# A minibinder for an HxlR-type domain from Acidiplasma

## The starting design and how it sits

The target is an HTH hxlR-type domain-containing protein from Acidiplasma; domains of this type are best known as DNA-binding regulators of transcription. The binder is a 94-residue minibinder. No binding has been measured for anything on this page: the structures and the effects of every change are computed.

Target sequence: MESDKRFQELINQINGKWDLIIVNMLKTGEFHFNELLKNINGITPKALSDSLKKLLAHGIIQKDIKNINPVNIVYKLTEKGNALINPINSLVNWQIQCDKKR

Starting design: SEAQKQLDSFFQEEARLLDKLMKKLEKLDPKKRKLVKKVRKKAEKIAKRFDDVKNGKVKGLSDEEKEDQMTYLIEELLLLIWIIQQEIEKAENQ

Predicted complex (target, then binder):
Amino acid sequence: MESDKRFQELINQINGKWDLIIVNMLKTGEFHFNELLKNINGITPKALSDSLKKLLAHGIIQKDIKNINPVNIVYKLTEKGNALINPINSLVNWQIQCDKKR
Amino acid sequence: SEAQKQLDSFFQEEARLLDKLMKKLEKLDPKKRKLVKKVRKKAEKIAKRFDDVKNGKVKGLSDEEKEDQMTYLIEELLLLIWIIQQEIEKAENQ
């Protein structure tokens, strides 16, 4: 009962197609909106914006305003967001184990 | 190009959002009218530049360079949206 509620809360934060892809990309550092748009194959500006708003609202990422003139805004992981990297790696390892063909 | 159409559609959508938010802030906190006026002027300049790039009035740009400039102008617009949203949040918490 409590574990089911916790799982639903987790899914509500990261169930979008692009949510974990963005988190995983941000593990290497901070990125501008246009860098995320260019480097995530197939994402649209609307999909990127929607996912960023969701991740911001759940405290997984933060917006860092480096400069206003010229505009220099980046997105980066919070401590909460960084804590997602090991779970993501575990999911990748699970997928690799299931696809063992070597 | 399809990428330019997607950028244009997104820019127009966010520009409409900014206009809505500016009107909201003017109603919530009339003391911010001067700030809203400055943001509106900057948004108008951003929109004109975006239109010039989109319509090929900036000479010598490849399609990739047009997309880069359009995306940078989107970032400028998103900053203005953020600024207005922060002021709305302040006004609602007072």

The starting design meets the target with two of its helices, helix 1 and helix 3. On helix 1, binder Phe10 rests against target Phe33, Pro45, Lys46 and Ser49, while binder Glu13 forms a salt bridge with target Lys46. On helix 3, binder Asp68 pairs with target Lys38, and Thr71 lies against target Asn34. Glu75 covers target Phe33 and hydrogen-bonds to the backbone there and at Asn34. Further along, Glu76, Leu79 and Trp82 reach the target's strands and the loops beside them, around Ile65, Ile68, Val71 and Ile73.

The site is therefore mixed. It has greasy patches at Phe33, Leu37, Pro45 and the strand residues, with positive lysines at 38, 46, 53 and 63 between or beside them. Each trial below is compared with the incumbent, the best design so far.

## The start of helix 1, near Leu37 and Pro45

Trial 1 is p.Ala3Arg, near the beginning of helix 1. The change appears to improve binding to the target, by prediction, and Arg3 becomes part of the incumbent. Ala3 has no steady contact with the target. Arg3 lies along target Leu37 and hydrogen-bonds to the backbone of target Ile43. Nearby, binder Gln6 now touches target Pro45, though Glu75 loses its hydrogen bond to the backbone of Phe33. A likely reason for the gain is reach: arginine is long enough to cover a greasy residue and still offer a polar end.

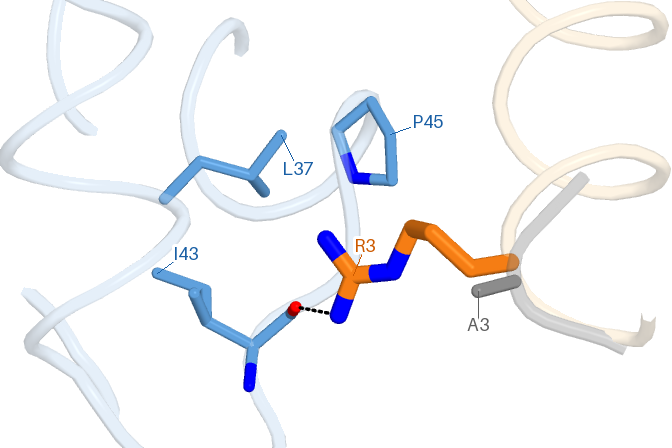
p.Ala3Arg beside target Leu37, Ile43 and Pro45, with the old side chain in gray, the new one in orange and the target's residues in blue. Here and below, any dashes link polar atoms that lie close in one sampled model; only those that persist from model to model count as bonds in the text.

Trial 2 is p.Leu7Lys, one helical turn further on. According to the prediction, the change makes the binder no better or worse at holding the target, so Leu7 stays in the incumbent. Leu7 sits against target Pro45, whereas Lys7 has only loose contact with Pro45 and Leu37. Arg3 and Gln6 also lose their contacts in the model, while binder Thr71 gains a hydrogen bond to target Asn34. The level outcome suggests that the grease of Leu7 is not essential here, although the contacts alone would lead one to expect a loss.

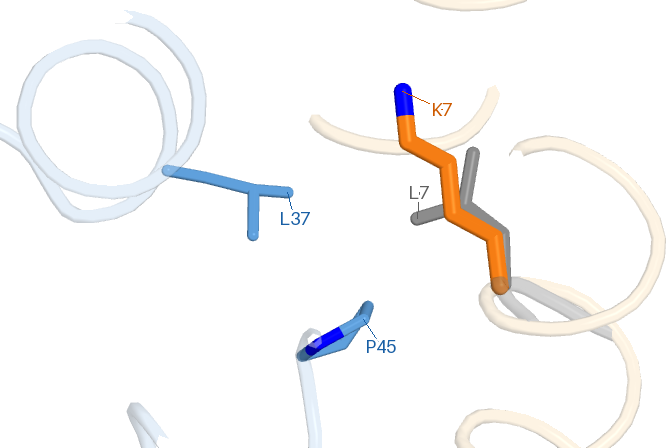
p.Leu7Lys beside target Leu37 and Pro45.

Trial 3 is p.Leu7Val, at the same position. Affinity annotation (p.Leu7Val): predicted decline from the incumbent, which is kept. Val7 is greasy like leucine but smaller, and it too is left with only loose contact at target Leu37 and Pro45. Gln6 again loses Pro45. Binder Ile74 and Leu79 pick up contacts with target Phe33 and Ile65, yet the design still ranks lower. Since Lys7 loses much the same contacts without a predicted cost, the contacts do not explain why valine fares worse.

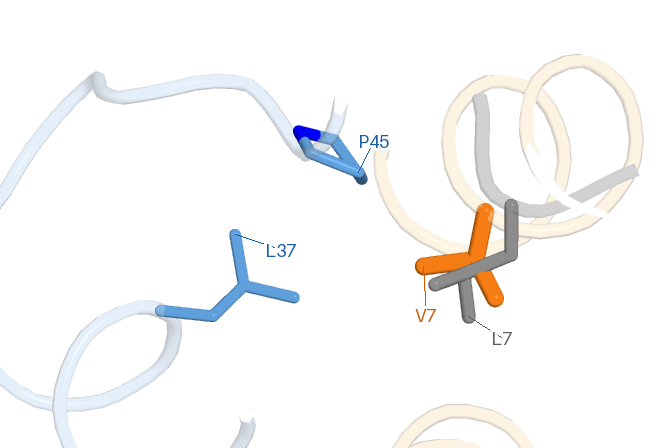
p.Leu7Val beside target Leu37 and Pro45.

## Helix 3 against the strands and Val71

Trial 4 is p.Tyr72His, on helix 3. In the event of this change, affinity for the target will probably decrease, and the incumbent keeps Tyr72. Tyr72 lies against target Val71 and hydrogen-bonds to its backbone. His72 gives up both contacts and hydrogen-bonds to target Asn34 instead. One plausible reading is that the smaller, more polar ring covers Val71 less well, and that the new hydrogen bond does not make up for it.

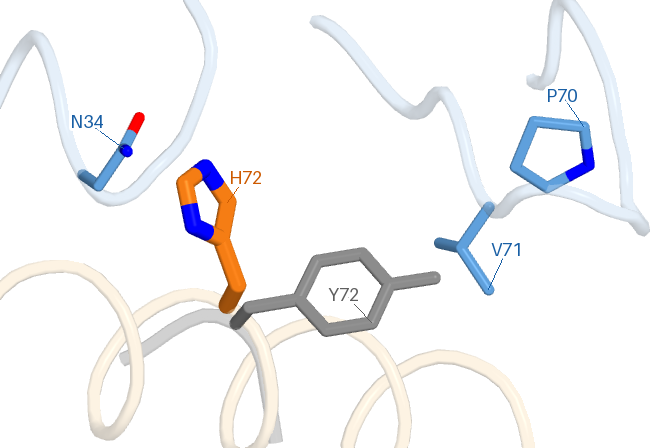
p.Tyr72His near target Asn34, Pro70 and Val71.

Trial 5 is p.Leu79Glu, further along helix 3. If it goes ahead, the incumbent is expected to remain the better binder of the target, so Leu79 stays. Leu79 nestles against target Ile68 and Ile73, and Glu79 touches only Val71. Contacts shift elsewhere as well: Arg3 loses Leu37, Gln6 loses Pro45, and Glu75 moves from Phe33 to His32. The probable cause is simple, in that a negative charge is poorly suited to a patch made of isoleucine and valine.

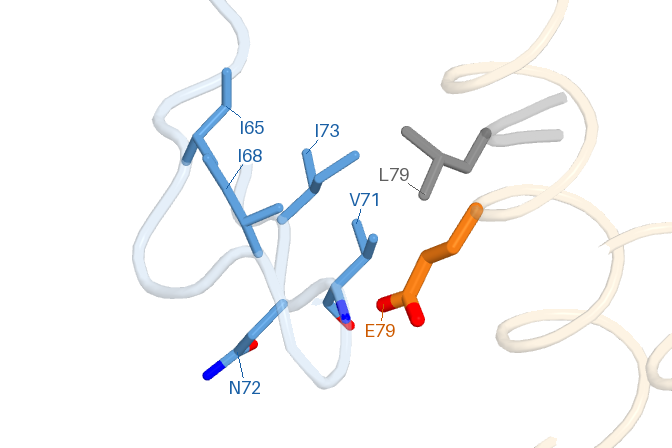
p.Leu79Glu among target Ile65, Ile68, Val71, Asn72 and Ile73.

## Helix 1 over Pro45, Lys46 and Ser49

Trial 6 is p.Gln6Val/p.Leu7Lys, a pair of neighbors on helix 1. Together the two changes appear to impair binding to the target, by prediction, and neither is carried forward. Val6 holds on to target Pro45 and adds Thr44, while Lys7 has only a loose hold near Leu37 and Pro45. Arg3 loses its contacts with Leu37 and the backbone of Ile43. Lys7 alone is predicted to be neutral, so suspicion falls on Val6 or on the combination. The contacts of Val6 itself show no obvious fault.

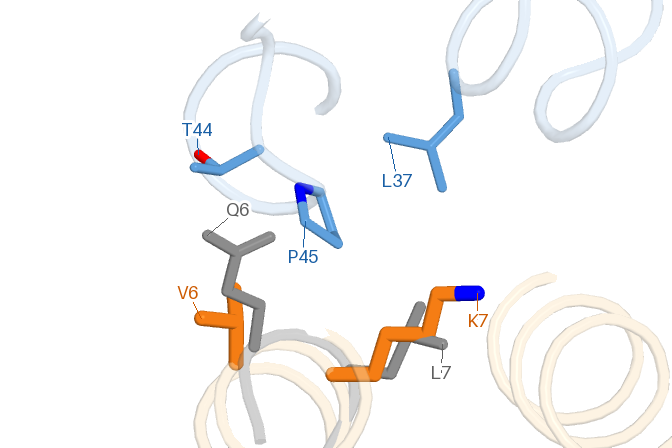
p.Gln6Val/p.Leu7Lys beside target Leu37, Thr44 and Pro45.

Trial 7 is p.Phe10Asn, in the middle of the helix 1 contact. According to the prediction, this change makes the binder worse at holding the target, and Phe10 stays. Phe10 spreads over target Pro45, Lys46 and Ser49. Asn10 keeps Pro45 and gains a hydrogen bond to Ser49, but no longer covers Lys46. The likely problem is lost size and greasy surface, which one polar contact does not replace.

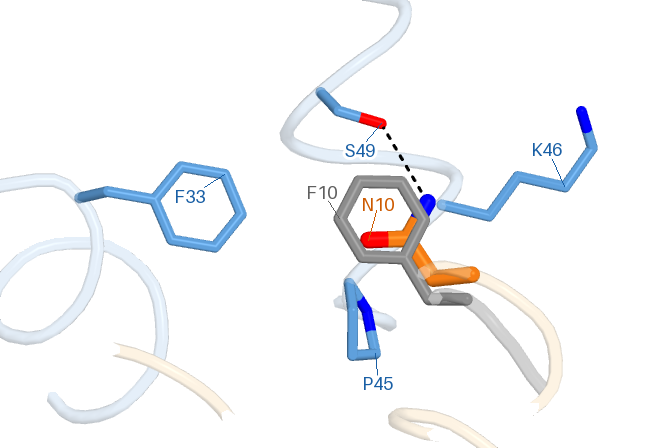
p.Phe10Asn near target Phe33, Pro45, Lys46 and Ser49.

## The middle of helix 3, from Phe33 to Val71

Trial 8 is p.Glu75Tyr. Affinity annotation (p.Glu75Tyr): a large predicted decline from the incumbent, which keeps Glu75. Glu75 lies on target Phe33 and hydrogen-bonds to the backbone of Asn34. Tyr75 turns to His32 and Asn34 instead, with hydrogen bonds to Asn72 and the backbone of Ile73. Around it, Gln6 loses Pro45, Glu76 loses Val71 and Leu79 loses Ile68. A larger aromatic side chain probably disturbs its surroundings here, so that its own new contacts come at the neighbors' expense.

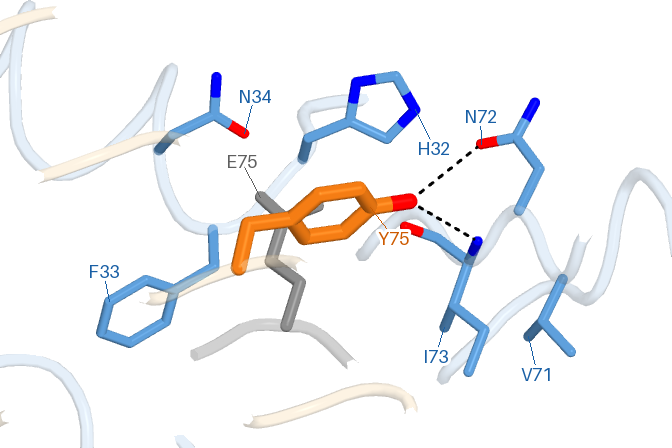
p.Glu75Tyr among target His32, Phe33, Asn34, Val71, Asn72 and Ile73.

Trial 9 is p.Glu76Asp, at the next position. In the event of this change, affinity for the target will probably decrease, and by a wide margin, so the incumbent keeps Glu76. The charge is the same and the side chain is shorter. In the model, Glu76 and Asp76 both lie against target Val71, and no other contact changes. The contacts therefore give no explanation for so large a predicted drop.

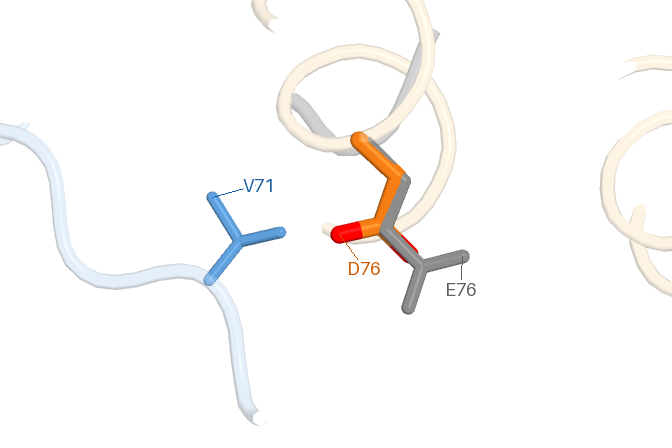
p.Glu76Asp beside target Val71.

## The acidic edge of helix 1, and Phe10 again

Trial 10 is p.Glu14Asp, on helix 1 near target Lys53. If it goes ahead, the incumbent is expected to be the better binder of the target, and Glu14 is retained. Glu14 has a loose contact with Lys53, and Asp14 has no steady contact with the target at all. Both carry a negative charge that suits a lysine, so the shorter reach of aspartate is the likeliest difference.

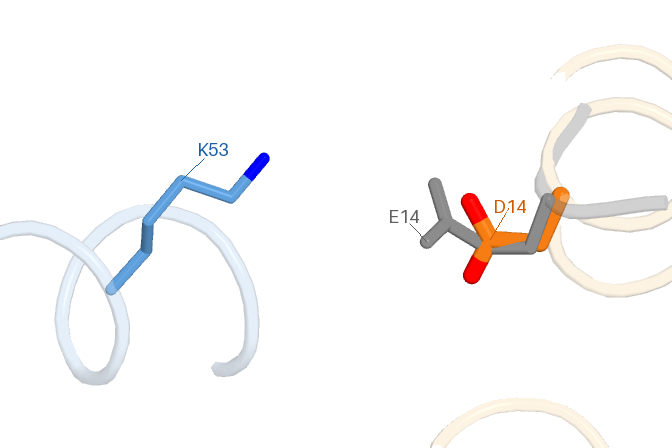
p.Glu14Asp near target Lys53.

Trial 11 is p.Phe10Val, which returns to the residue over Pro45, Lys46 and Ser49. The change appears to impair binding to the target severely, by prediction, and Phe10 stays in the incumbent. The model does not settle on a reliable placement for this variant, so there are no new contacts to interpret. Valine is greasy but much smaller than phenylalanine, which suggests that grease without bulk is not enough at this position.

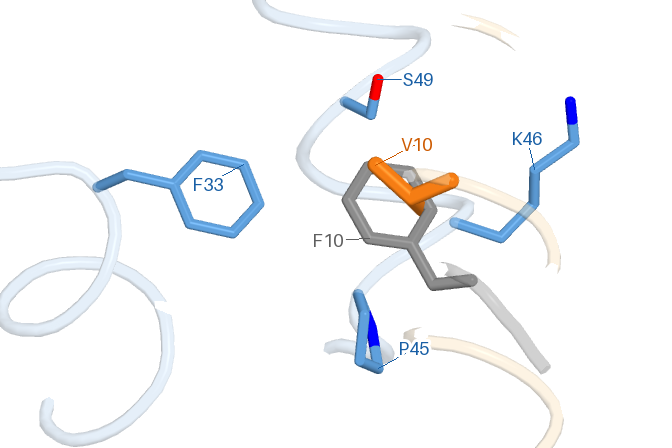
p.Phe10Val near target Phe33, Pro45, Lys46 and Ser49.

Trial 12 is p.Phe10Ala/p.Glu75Phe, one change on each contacting helix. According to the prediction, the pair makes the binder far worse at holding the target, and both original residues are kept. Here too the placement is too uncertain for contacts to be read. The pair removes the aromatic ring at 10 and puts one at 75, where a negative side chain had been. The result cannot be divided between them, though it agrees with the poor predictions for Val10 and Tyr75 on their own.

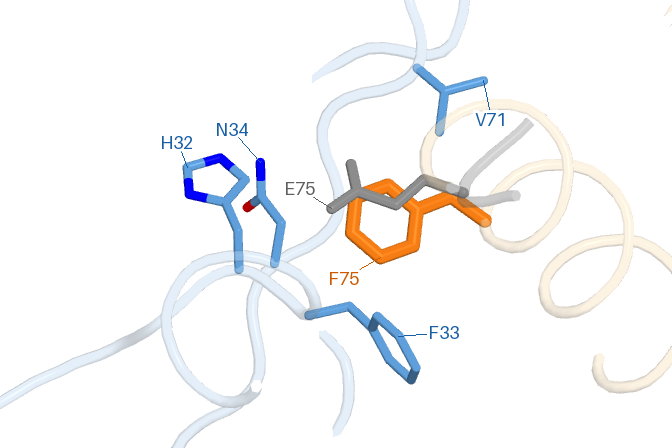
The p.Glu75Phe change near target His32, Phe33, Asn34 and Val71.

Trial 13 is p.Arg3Ala/p.Gln6Asn, back at the start of helix 1. Affinity annotation (p.Arg3Ala/p.Gln6Asn): predicted decline from the incumbent, which keeps Arg3 and Gln6. Ala3 drops the contacts with target Leu37 and the backbone of Ile43, and Asn6 has only a slight hold on Thr44 and Pro45. Both new side chains are shorter, which probably accounts for the lost contact. Trial 1 supports a role for Arg3, but the share belonging to Asn6 remains unknown.

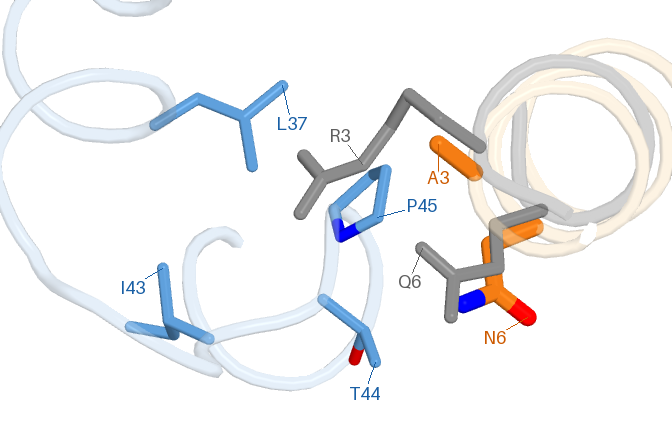
p.Arg3Ala/p.Gln6Asn near target Leu37, Ile43, Thr44 and Pro45.

## Helix 3 around Asn34 and Lys38, and its outer face

Trial 14 is p.Leu73His. In the event of this change, affinity for the target will probably increase, and His73 joins Arg3 in the incumbent. Neither Leu73 nor His73 has a steady contact with the target. The one difference seen at the interface is that binder Asp68 gains a hydrogen bond to target Asn34. That may contribute, but how a change at 73 would bring it about is not clear from the model.

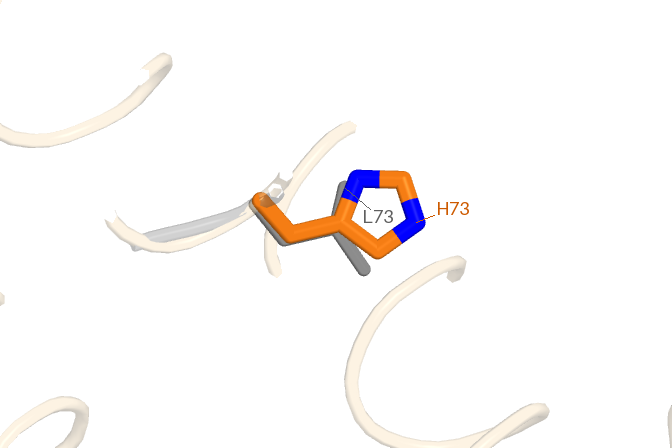
p.Leu73His, with no target residue close enough to be drawn.

Trial 15 is p.Asp68Ala, at the early part of helix 3. If it goes ahead, the incumbent is expected to remain the better binder of the target, so Asp68 stays. Asp68 hydrogen-bonds to target Asn34 and forms a salt bridge with Lys38. Ala68 has no steady contact. The natural inference is that losing a negative charge opposite a lysine costs affinity, along with the lost hydrogen bond.

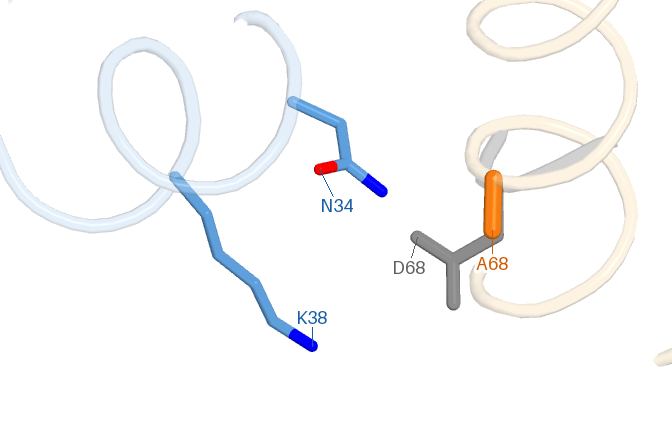
p.Asp68Ala near target Asn34 and Lys38.

Trial 16 is p.Leu78Met/p.Gln85Glu, both on helix 3. Together they appear to improve binding to the target, by prediction, and both enter the incumbent. Met78 lies against target Phe33 just as Leu78 does, and position 85 has no steady contact before or after. Elsewhere, Glu75 gains a hydrogen bond to target His32, and Leu79 adds Ile65 and Val71, while Trp82 loses Lys63. The broader contact of Leu79 fits the gain, but nothing separates the effect of one change from the other.

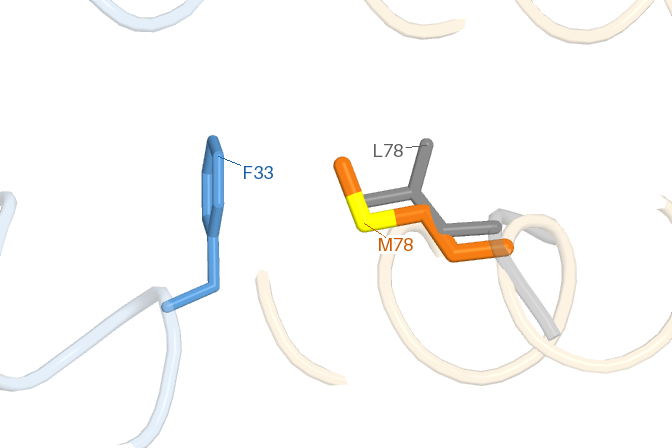
The p.Leu78Met change beside target Phe33.

## Helix 1 and Lys46

Trial 17 is p.Glu13Asp. According to the prediction, this change makes the binder no better or worse at holding the target, and the incumbent keeps Glu13. Glu13 lies along target Lys46 and forms a salt bridge with it, whereas the shorter Asp13 has no steady contact. The salt bridge between binder Glu14 and target Lys53 disappears too. Since the prediction hardly moves, the Lys46 salt bridge probably adds little on its own.

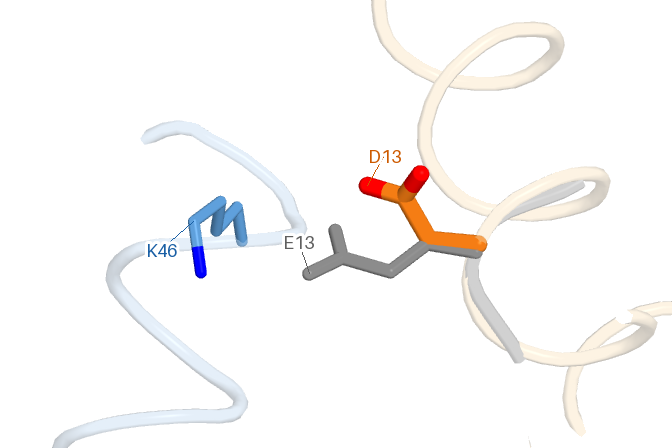
p.Glu13Asp near target Lys46.

## The best design

The best design is the incumbent after Trial 16, carrying p.Ala3Arg/p.Leu73His/p.Leu78Met/p.Gln85Glu. It is predicted to bind far better than the starting design, and its modelled placement on the target is confident.

Final design: SERQKQLDSFFQEEARLLDKLMKKLEKLDPKKRKLVKKVRKKAEKIAKRFDDVKNGKVKGLSDEEKEDQMTYHIEELMLLIWIIEQEIEKAENQ

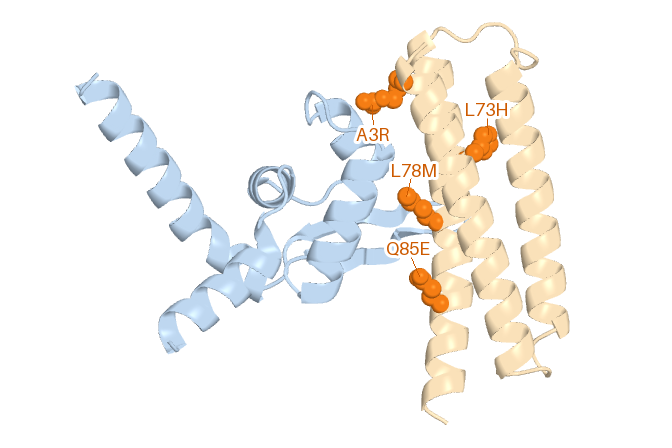
The whole final complex, with the target in pale blue, the binder in pale orange and the side chains that differ from the start as orange spheres.

## What this target wants from a binder

The predictions favor a large aromatic side chain at binder position 10, over target Pro45, Lys46 and Ser49. Asparagine and valine both fare worse there, valine by far. At position 3 they favor a long side chain such as arginine, which can cover Leu37 and reach the backbone of Ile43.

On helix 3, position 79 is best kept greasy against Ile65, Ile68, Val71 and Ile73, and a negative charge there is best avoided. Tyrosine at 72 is preferred to histidine beside Val71. Position 68 calls for an acidic residue facing Lys38 and Asn34. Position 75 favors glutamate, and a bulky aromatic looks risky: tyrosine is strongly disfavored, while phenylalanine was tried only together with a change at 10.

Acidic length matters unevenly. Shortening glutamate to aspartate is predicted to hurt at 14 and to hurt badly at 76, for reasons the contacts do not show, yet it makes no difference at 13. Position 7 tolerates lysine but not valine. Finally, positions without target contact still deserve attention: histidine at 73 is predicted to help, and glutamate at 85 belongs to a helpful pair whose credit cannot be divided.